Antibody Fv substitutions against a FlgN family protein from Eubacteriales

Target sequence: MESLFKSLDTIIEFLNQIKTLTDNQATVLLSNTSTVEEENNMLDLLEQMADYKEELTINLKKEEEIFQRLYDKSKSNLREQKEIERLQERVGYLLKLQNLIVEEEQKNLLLMQSRSKQRIDKVTLPINNSKVAEAYRKQQTKT

Starting Fv, numbered sequentially along each chain: VH: EVKLEESGGGLVQPGGSMKLSCAASGFDISNYRMDWVRQSPEKGLEWVAEIQNKYIMYAIHYAESVKGRFTVSRDDSKSSVYLQMNSLRAEDTGIYYCSGKNFDYWGQGTLVTVSA VL: QVVLTQSPGIMSASPGEKVTITCSASSSVSRMYWFQQKPGTSPKLWIYSTSNLASGVPARFRGSGSGTSYSLTISRMEAEDAATYYCQQKGSSSVTFGGGTKLEIK

Here is the predicted structure of the unmutated complex.
């Protein structure tokens, strides 16, 4: 039972980090840049943040698999109402975090699209970072 | 115009301690990860530590070879990065570089010699 | 940890020859970085994000590759290109360098 909650806390920690990075990406996207060098530096920072989010997402998915196995083993031992309520509260918070991240990622995509009218640079979204990078790369390979 | 200047290297006995400093000028380090990289004839270039900017939550990572012995820190208001090295070993001998702006800029390096 | 293996360790080329230096990764990486170092100097960023030349790098240099196999190519060797070249990968929690390729002029 304690390992189940430990796994859930680990998932929540990954999501908190992904949310913070996603909020910070919005802050960076709203910043003003006045030179080509400043714009390139901003895009490099966004790429670094996207790479870090991708690593967190991989680790999150691994821990979700661990949680699912622990839950399947432990659900018959969930007898006390307090433990059931604790689990439900934690899962509810987790789902809220996921929804907030998805909303902010969508806003970030729109901010990047607005910005890229002047310049085509990589935009990295945490859930589908490789797809965004691939689309950008395809745009850059025209001859 | 961009300058990174390491200091604090020298001779130290095994088991000793030393603190390296890196002073930056010509750019705002607050938006960038800063890294320590060392170089020796035996191992070539070896990444030692990173300390991220505030947008990446000041995340700190160490090479496995230095975990628990080295501590990286930054003071963005002084445009400086530090490397506290404890429990030094002969294998820590090398030239220590501070690197910034996504490895675009490197200091001249400071020599650390760990010898009996 | 991703291990980068550079090949060859040392090579020589005459002026005008095409040079190719390879970097093999122990697992897939999304981008490769290259550094040039001359004796007595600090490394210099040479190629970033696999194929982009850093500022001031001559157009005869080219970076390419994906997955586990990356290369730096010089279309026509010049004397000033004699140096040691290092590949680098950056992950979220670690950075690794290749062992270096020393390129000499014949």
């Amino acid at each position: 039972m304690e390992s189940l909650f430990k796994s859930l806390d680990t998932i929540i920690e990954f999501l908190n980090q992904i949310k913070t990075l996603t909020d910070n990406q919005a802050t960076v996207l709203l910043s003003n840049t006045s030179t080509v060098e400043e714009e390139n530096n901003m895009l490099d920072l966004l790429e670094q943040m996207a790479d870090y989010k991708e690593e967190l997402t991989i680790n999150l998915k691994k821990e979700e698999e661990i949680f699912q196995r622990l839950y399947d083993k432990s659900k018959s031992n969930l007898r006390e109402q307090k433990e059931i309520e604790r689990l439900q509260e934690r899962v509810g918070y987790l789902l809220k975090l996921q929804n907030l991240i998805v909303e902010e990622e969508q806003k970030n995509l729109l901010l990047m699209q607005s910005r890229s009218k002047q310049r085509i640079d990589k935009v990295t979204l945490p859930i589908n970072n490789s797809k965004v990078a691939e689309a950008y790369r395809k745009q850059q390979t025209k001859t | 115009e961009v300058k990174l200047e390491e200091s604090g290297g020298g001779l130290v006995q095994p088991g000793g301690s030393m603190k390296l400093s890196c002073a930056a000028s010509g750019f705002d380090i607050s938006n960038y990860r800063m890294d320590w990289v060392r170089q020796s004839p035996e191992k070539g270039l070896e990444w030692v530590a990173e300390i991220q900017n505030k947008y990446i939550m000041y995340a700190i990572h160490y090479a496995e070879s230095v975990k628990g012995r080295f501590t990286v820190s930054r003071d963005d208001s002084k445009s400086s990065v530090y490397l506290q090295m404890n429990s030094l070993r002969a294998e820590d001998t090398g030239i220590y570089y501070c690197s910034g702006k996504n490895f675009d800029y490197w200091g001249q390096g400071t020599l650390v010699t760990v010898s009996a | 940890q991703v291990v980068l293996t550079q090949s060859p360790g040392i090579m020589s080329a005459s002026p005008g020859e095409k040079v190719t230096i390879t970097c093999s990764a122990s697992s897939s990486v999304s981008r490769m970085y290259w550094f040039q170092q001359k004796p007595g100097t600090s490394p210099k960023l040479w190629i970033y994000s696999t194929s982009n030349l850093a500022s001031g790098v001559p157009a005869r240099f080219r970076g390419s590759g994906s997955g586990t196999s990356y290369s730096l190519t010089i279309s026509r060797m010049e004397a000033e290109d004699a140096a040691t070249y290092y590949c680098q990968q950056k992950g979220s929690s670690s950075v690794t360098f290749g062992g270096g390729t020393k390129l000499e002029i014949k």

All structures and substitution effects here are inferred from computer modelling, not measured.

1. What would you expect from heavy-chain K54R? Prediction: binding stays roughly level with the template, the best design so far. Lys54, in CDR-H2, only grazes target Asn24, and arginine does the same. Exchanging positive side chains at this marginal site seems to matter little, and the starting design remains the template.

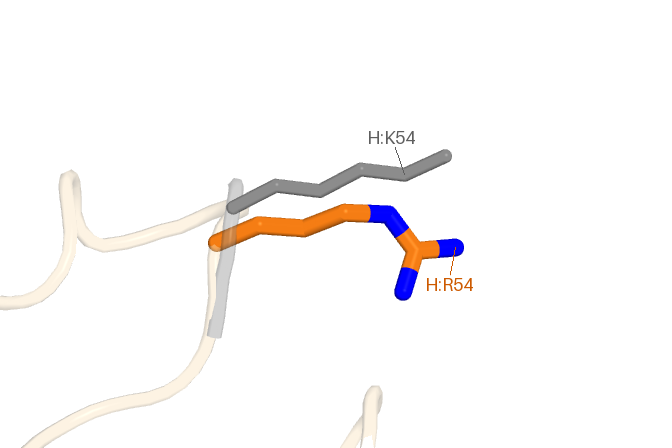
Heavy-chain K54R, with the old side chain gray and the new one orange; target residues, blue in these close-ups, are too distant to appear here. Throughout, dashed lines are the polar contacts of just the one model drawn; only those that persist from model to model count as bonds in the text.

2. Would heavy-chain Y55N be a step backward? Prediction: yes, binding worsens. Tyr55, in CDR-H2, makes a backbone hydrogen bond with target Asn24 and rests against Asn24, Val28, Leu45 and Met49. Asparagine keeps only the bond, and contacts elsewhere shift. A short polar side chain may suit this largely hydrophobic patch poorly. Tyr55 stays.

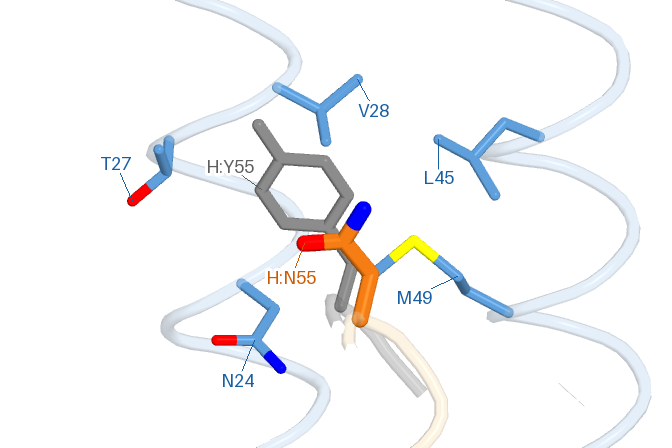
Heavy-chain Y55N with target Asn24, Thr27, Val28, Leu45 and Met49.

3. Would heavy-chain K101L disrupt binding? Prediction: no, binding looks undisturbed. Lys101, in CDR-H3, forms a salt bridge with target Glu37, whereas leucine finds no lasting partner. The bridge appears dispensable, perhaps because water competes for both charges. With nothing gained, the template stands.

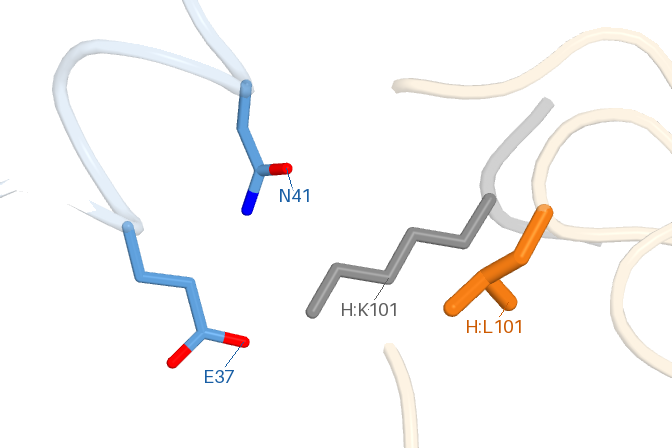
Heavy-chain K101L with target Glu37 and Asn41.

4. What happens to affinity with heavy-chain K54Y? Prediction: it holds steady. Like lysine and arginine, tyrosine merely brushes target Asn24. Nearby, heavy-chain Gln52 gains a hydrogen bond to target Gln48 while heavy-chain Tyr55 leaves target Met49. Position 54 seems tolerant, and Lys54 is retained.

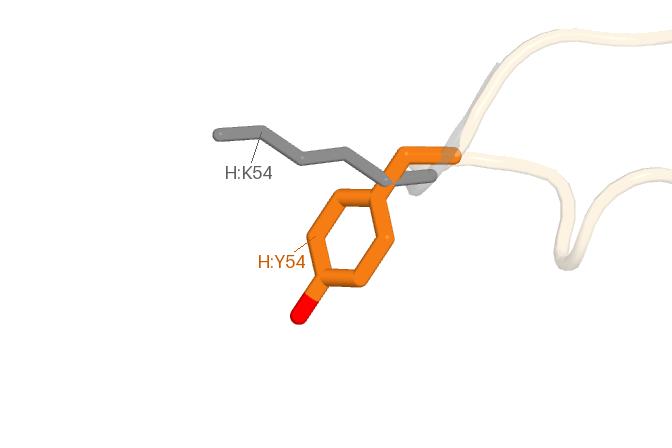
Heavy-chain K54Y, with no target residue near enough to draw.

5. Is a colleague right that heavy-chain Y32I and Y105L with light-chain S49G bind more poorly than the template? Prediction: no, binding is comparable. Isoleucine gives up the hydrogen bond and packing between Tyr32, in CDR-H1, and target Asn41. Position 105, in CDR-H3, has no stable contact either way, and glycine loses the faint touch of Ser49, in CDR-L2, on target Glu47. These contacts seem inessential, and the set is not adopted.

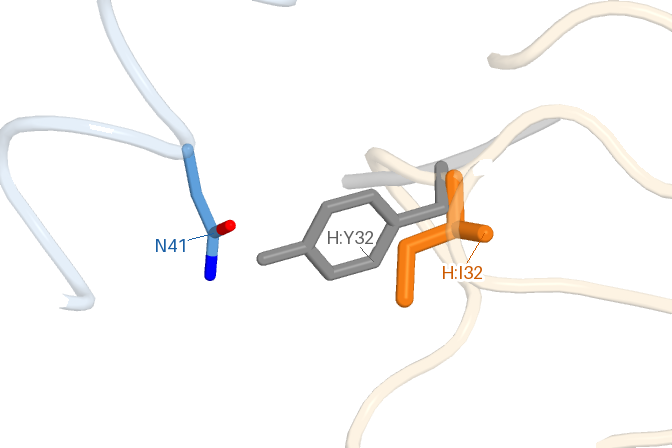
Heavy-chain Y32I with target Asn41.

6. What would you expect from heavy-chain I56V and M57L with light-chain R31K? Prediction: roughly unchanged binding, but in a different pose. In the template's CDR-H2, Ile56 contacts target Leu21, Gln48, Met49 and Tyr52, while Met57 contacts Gln17, Thr20 and Leu21. Their replacements settle around target Leu43 and Leu46, with Leu57 also reaching Met112, Arg115 and Arg119. Lysine loses the salt bridges from Arg31, in CDR-L1, to target Glu47 and Asp51. The move obscures each substitution's effect at the original site, and none is carried forward from this round.

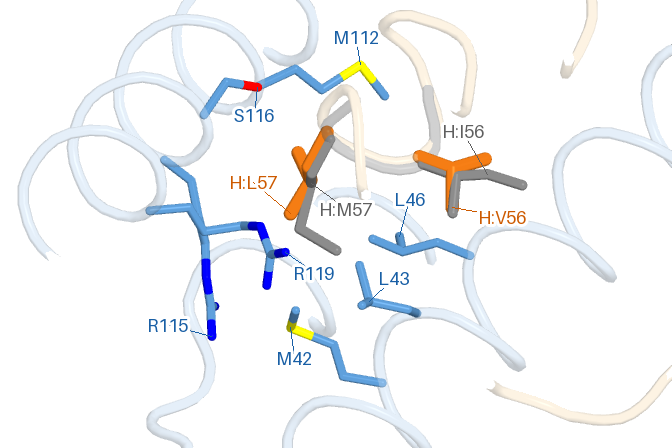
Heavy-chain M57L and I56V, the old binder overlaid on the new pose, with target Met42, Leu43, Leu46, Met112, Arg115, Ser116 and Arg119.

7. Would heavy-chain M57N be a step backward? Prediction: yes, binding worsens. Methionine lies against target Gln17, Thr20 and Leu21, but asparagine only skims Thr20 and Asn24. New hydrogen bonds to target Tyr52 elsewhere do not compensate, which suggests that position 57 needs nonpolar bulk. Met57 stays.

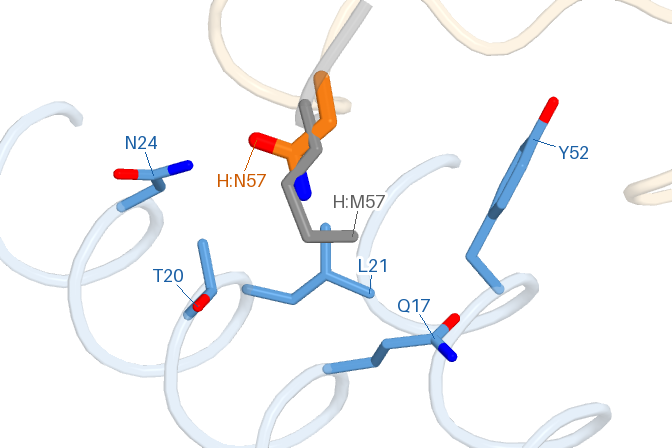
Heavy-chain M57N with target Gln17, Thr20, Leu21, Asn24 and Tyr52.

8. Would heavy-chain Y55D with light-chain R31N and S92D disrupt binding? Prediction: yes, severely, and no reliable pose emerges. The set replaces the Tyr55 ring, the salt-bridging Arg31, and Ser92 of CDR-L3, which sits against target Tyr52 and Glu55. Making the binder more negative opposite an acidic surface plausibly hurts, but no single substitution can be blamed. All are discarded.

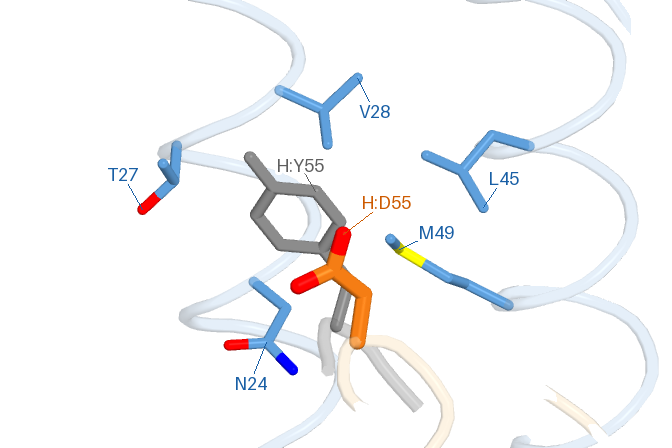
Heavy-chain Y55D with target Asn24, Thr27, Val28, Leu45 and Met49.

9. What happens to affinity with heavy-chain N102Y? Prediction: it holds steady. Asn102, in CDR-H3, has only glancing contact with target Asp44 and Gln48, while tyrosine packs and hydrogen-bonds with Gln48. The loss of the bridge between light-chain Arg31 and target Asp51 may offset that gain. The template is unchanged.

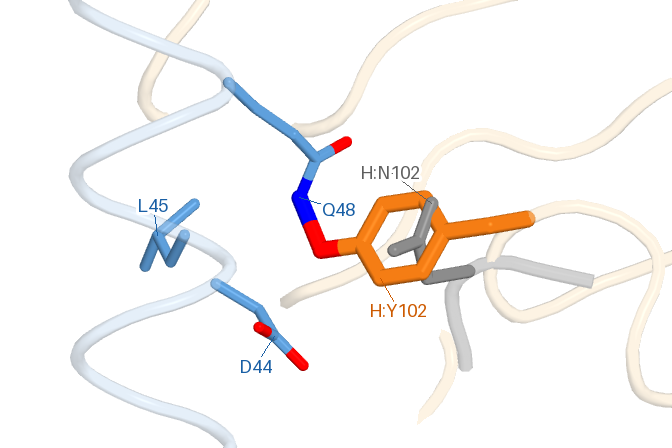
Heavy-chain N102Y with target Asp44, Leu45 and Gln48.

10. Is a colleague right that heavy-chain I56E binds more poorly than the template? Prediction: yes, far more poorly, and the model cannot place the binder with confidence. Isoleucine nestles among target Leu21, Gln48, Met49 and Tyr52. Glutamate would bury a charge there with no positive partner, a likely reason for the drop. Ile56 stays.

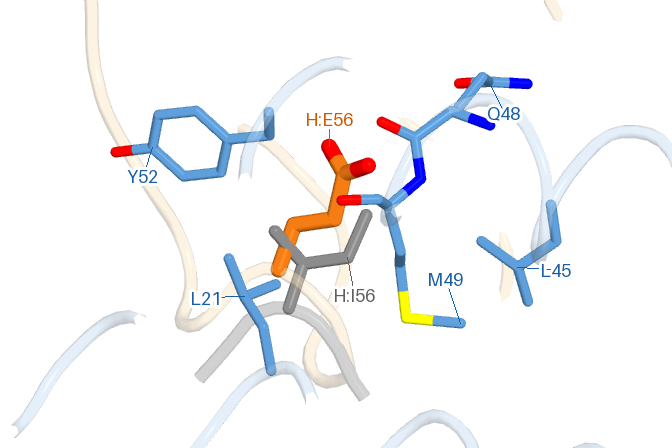
Heavy-chain I56E with target Leu21, Leu45, Gln48, Met49 and Tyr52.

11. What would you expect from heavy-chain M57L alone? Prediction: stronger binding. Leucine covers the same target residues as methionine, Gln17, Thr20 and Leu21, and its branched, less flexible shape may fit them better. Heavy-chain Gln52, Ile56 and Ala59 gain contacts with target Gln48, Leu45 and Tyr52, respectively, while others lapse, including the hydrogen bond from heavy-chain Tyr32 to target Asn41. This variant becomes the template.

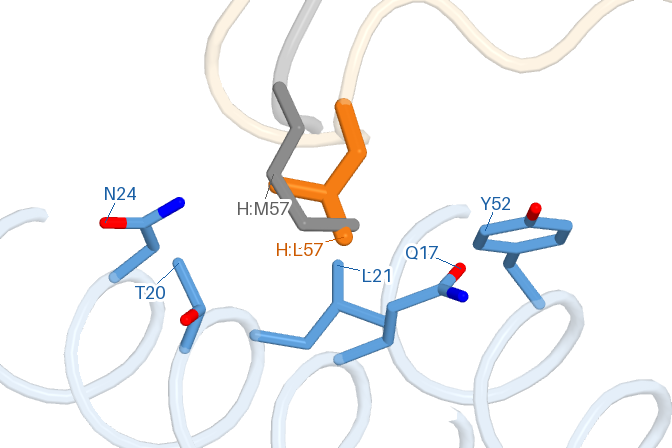
Heavy-chain M57L with target Gln17, Thr20, Leu21, Asn24 and Tyr52.

12. Would heavy-chain Q52G, I56F and L57D be a step backward? Prediction: yes, a large one, leaving no dependable pose. Glycine removes the side chain that bonds to target Gln48, phenylalanine may crowd the space beside target Met49 and Tyr52, and aspartate puts a charge where leucine meets target Leu21. Any of these CDR-H2 changes could be responsible, and none is kept.

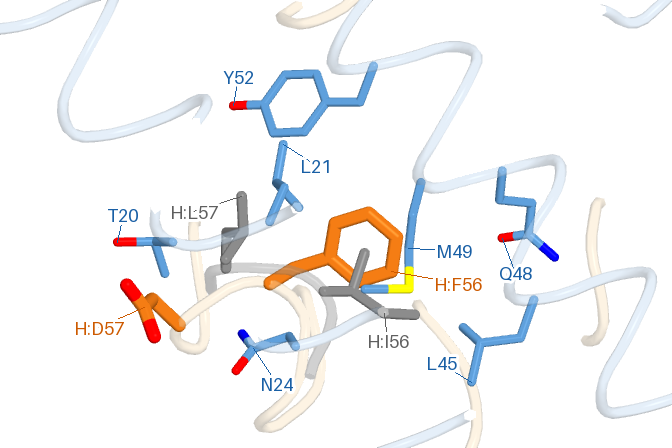
Heavy-chain I56F and L57D with target Thr20, Leu21, Asn24, Leu45, Gln48, Met49 and Tyr52.

13. Would heavy-chain Y55R disrupt binding? Prediction: no, it enhances binding. Arginine preserves the backbone hydrogen bond with target Asn24 but loses tyrosine's packing against Asn24 and Met49, while heavy-chain Leu57 gains target Tyr52. Asparagine also kept only that bond and fared worse in the earlier template, so the contacts do not readily explain the gain. Greater length or positive charge might help. Arg55 joins the template.

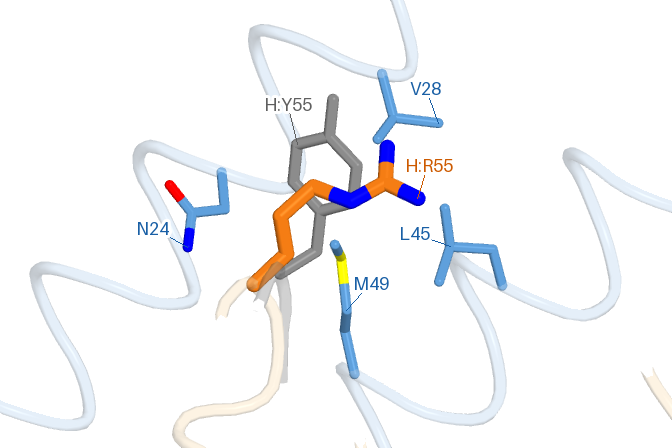
Heavy-chain Y55R with target Asn24, Val28, Leu45 and Met49.

14. What happens to affinity with heavy-chain L57G plus light-chain S30D and Y48H? Prediction: it falls sharply, and the pose becomes uncertain. Glycine strips away the leucine that covers target Gln17, Thr20, Leu21 and Tyr52. Aspartate adds negative charge to CDR-L1 near target Glu47, and histidine replaces a framework tyrosine resting on target Asn40. Losing Leu57 is a plausible cause, given round 7, but is not isolated here. The template stands.

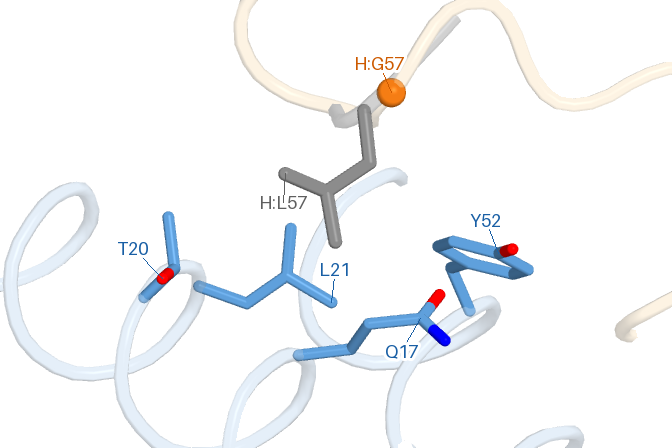
Heavy-chain L57G with target Gln17, Thr20, Leu21 and Tyr52.

15. Is a colleague right that heavy-chain N102R binds more poorly than the template? Prediction: no, binding is comparable. Asparagine lightly touches target Asn41, Asp44 and Gln48, whereas arginine lies against the last two and forms a salt bridge with Asp44. As with tyrosine here, added contacts bring no clear benefit, so Asn102 stays.

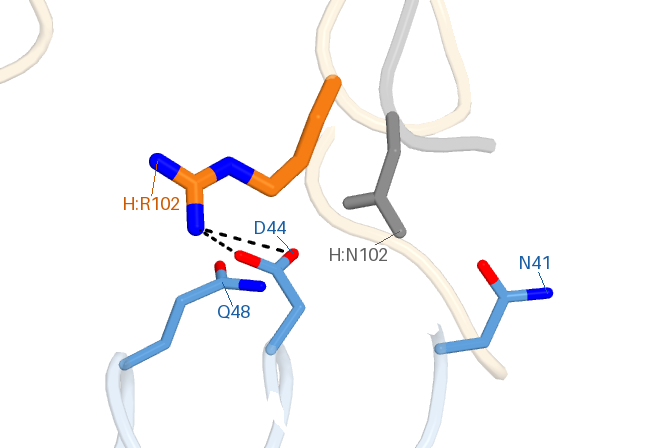
Heavy-chain N102R with target Asn41, Asp44 and Gln48.

16. What would you expect from heavy-chain R55L, I56V and D104E? Prediction: stronger binding. Leu55 keeps the backbone bond with target Asn24 and restores packing against Asn24 and Met49. The smaller Val56 holds target Met49 and Tyr52 but releases Leu45 and Gln48. In CDR-H3, Glu104 remains near the like-charged target Glu37, as aspartate was. A better nonpolar fit in CDR-H2 may explain the gain, though the credit belongs to the set. All three are kept.

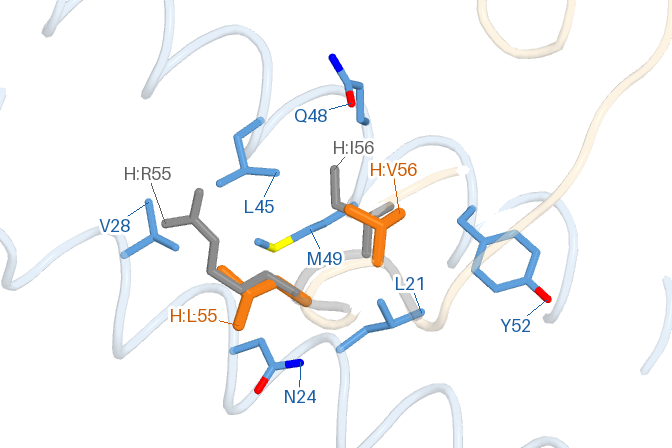
Heavy-chain I56V and R55L, the old binder overlaid on the new pose, with target Leu21, Asn24, Val28, Leu45, Gln48, Met49 and Tyr52.

This last template is the best overall, with a confidently modelled interface and far better predicted binding than the start. It carries heavy-chain Y55L, I56V, M57L and D104E.

Final Fv: VH: EVKLEESGGGLVQPGGSMKLSCAASGFDISNYRMDWVRQSPEKGLEWVAEIQNKLVLYAIHYAESVKGRFTVSRDDSKSSVYLQMNSLRAEDTGIYYCSGKNFEYWGQGTLVTVSA VL: QVVLTQSPGIMSASPGEKVTITCSASSSVSRMYWFQQKPGTSPKLWIYSTSNLASGVPARFRGSGSGTSYSLTISRMEAEDAATYYCQQKGSSSVTFGGGTKLEIK

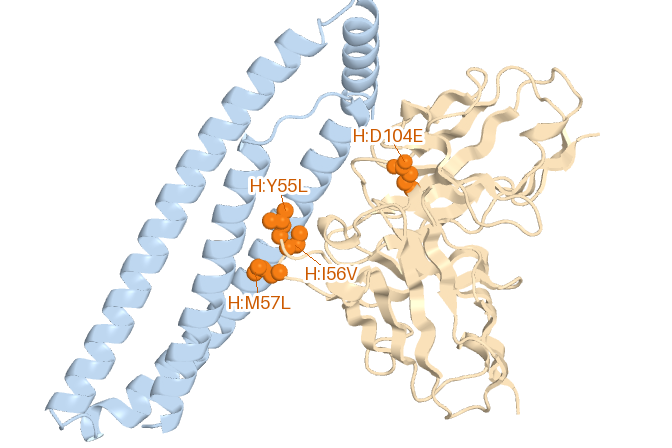
The final complex, with the target pale blue, the binder pale orange and side chains that differ from the start as orange spheres.

For this target, the predictions favor an interface carried by heavy-chain positions 55 to 57, set against the helical surface around target Leu21, Asn24, Met49 and Tyr52. At 57, leucine is preferred to methionine, and methionine to asparagine. Position 56 suits a branched hydrophobic residue, isoleucine or, in combination, valine. Position 55 bonds to target Asn24 through backbone and seems to want a sizeable side chain: arginine improves on tyrosine, and leucine features in the best design.

Around this core, the final model has heavy-chain Gln52 hydrogen-bonded to target Gln48, and light-chain Arg31 and Lys90 paired with the acidic patch at target Asp44 and Glu47, although their individual worth is untested. Heavy-chain positions 54, 101 and 102 tolerate the substitutions tried without clear gain. The predictions argue against asparagine at heavy-chain 55 or 57 and glutamate at 56. Less certainly, since the evidence comes from combined substitutions, they also discourage aspartate at 55 or 57, glycine at 57, and extra negative charge facing the target's acidic residues.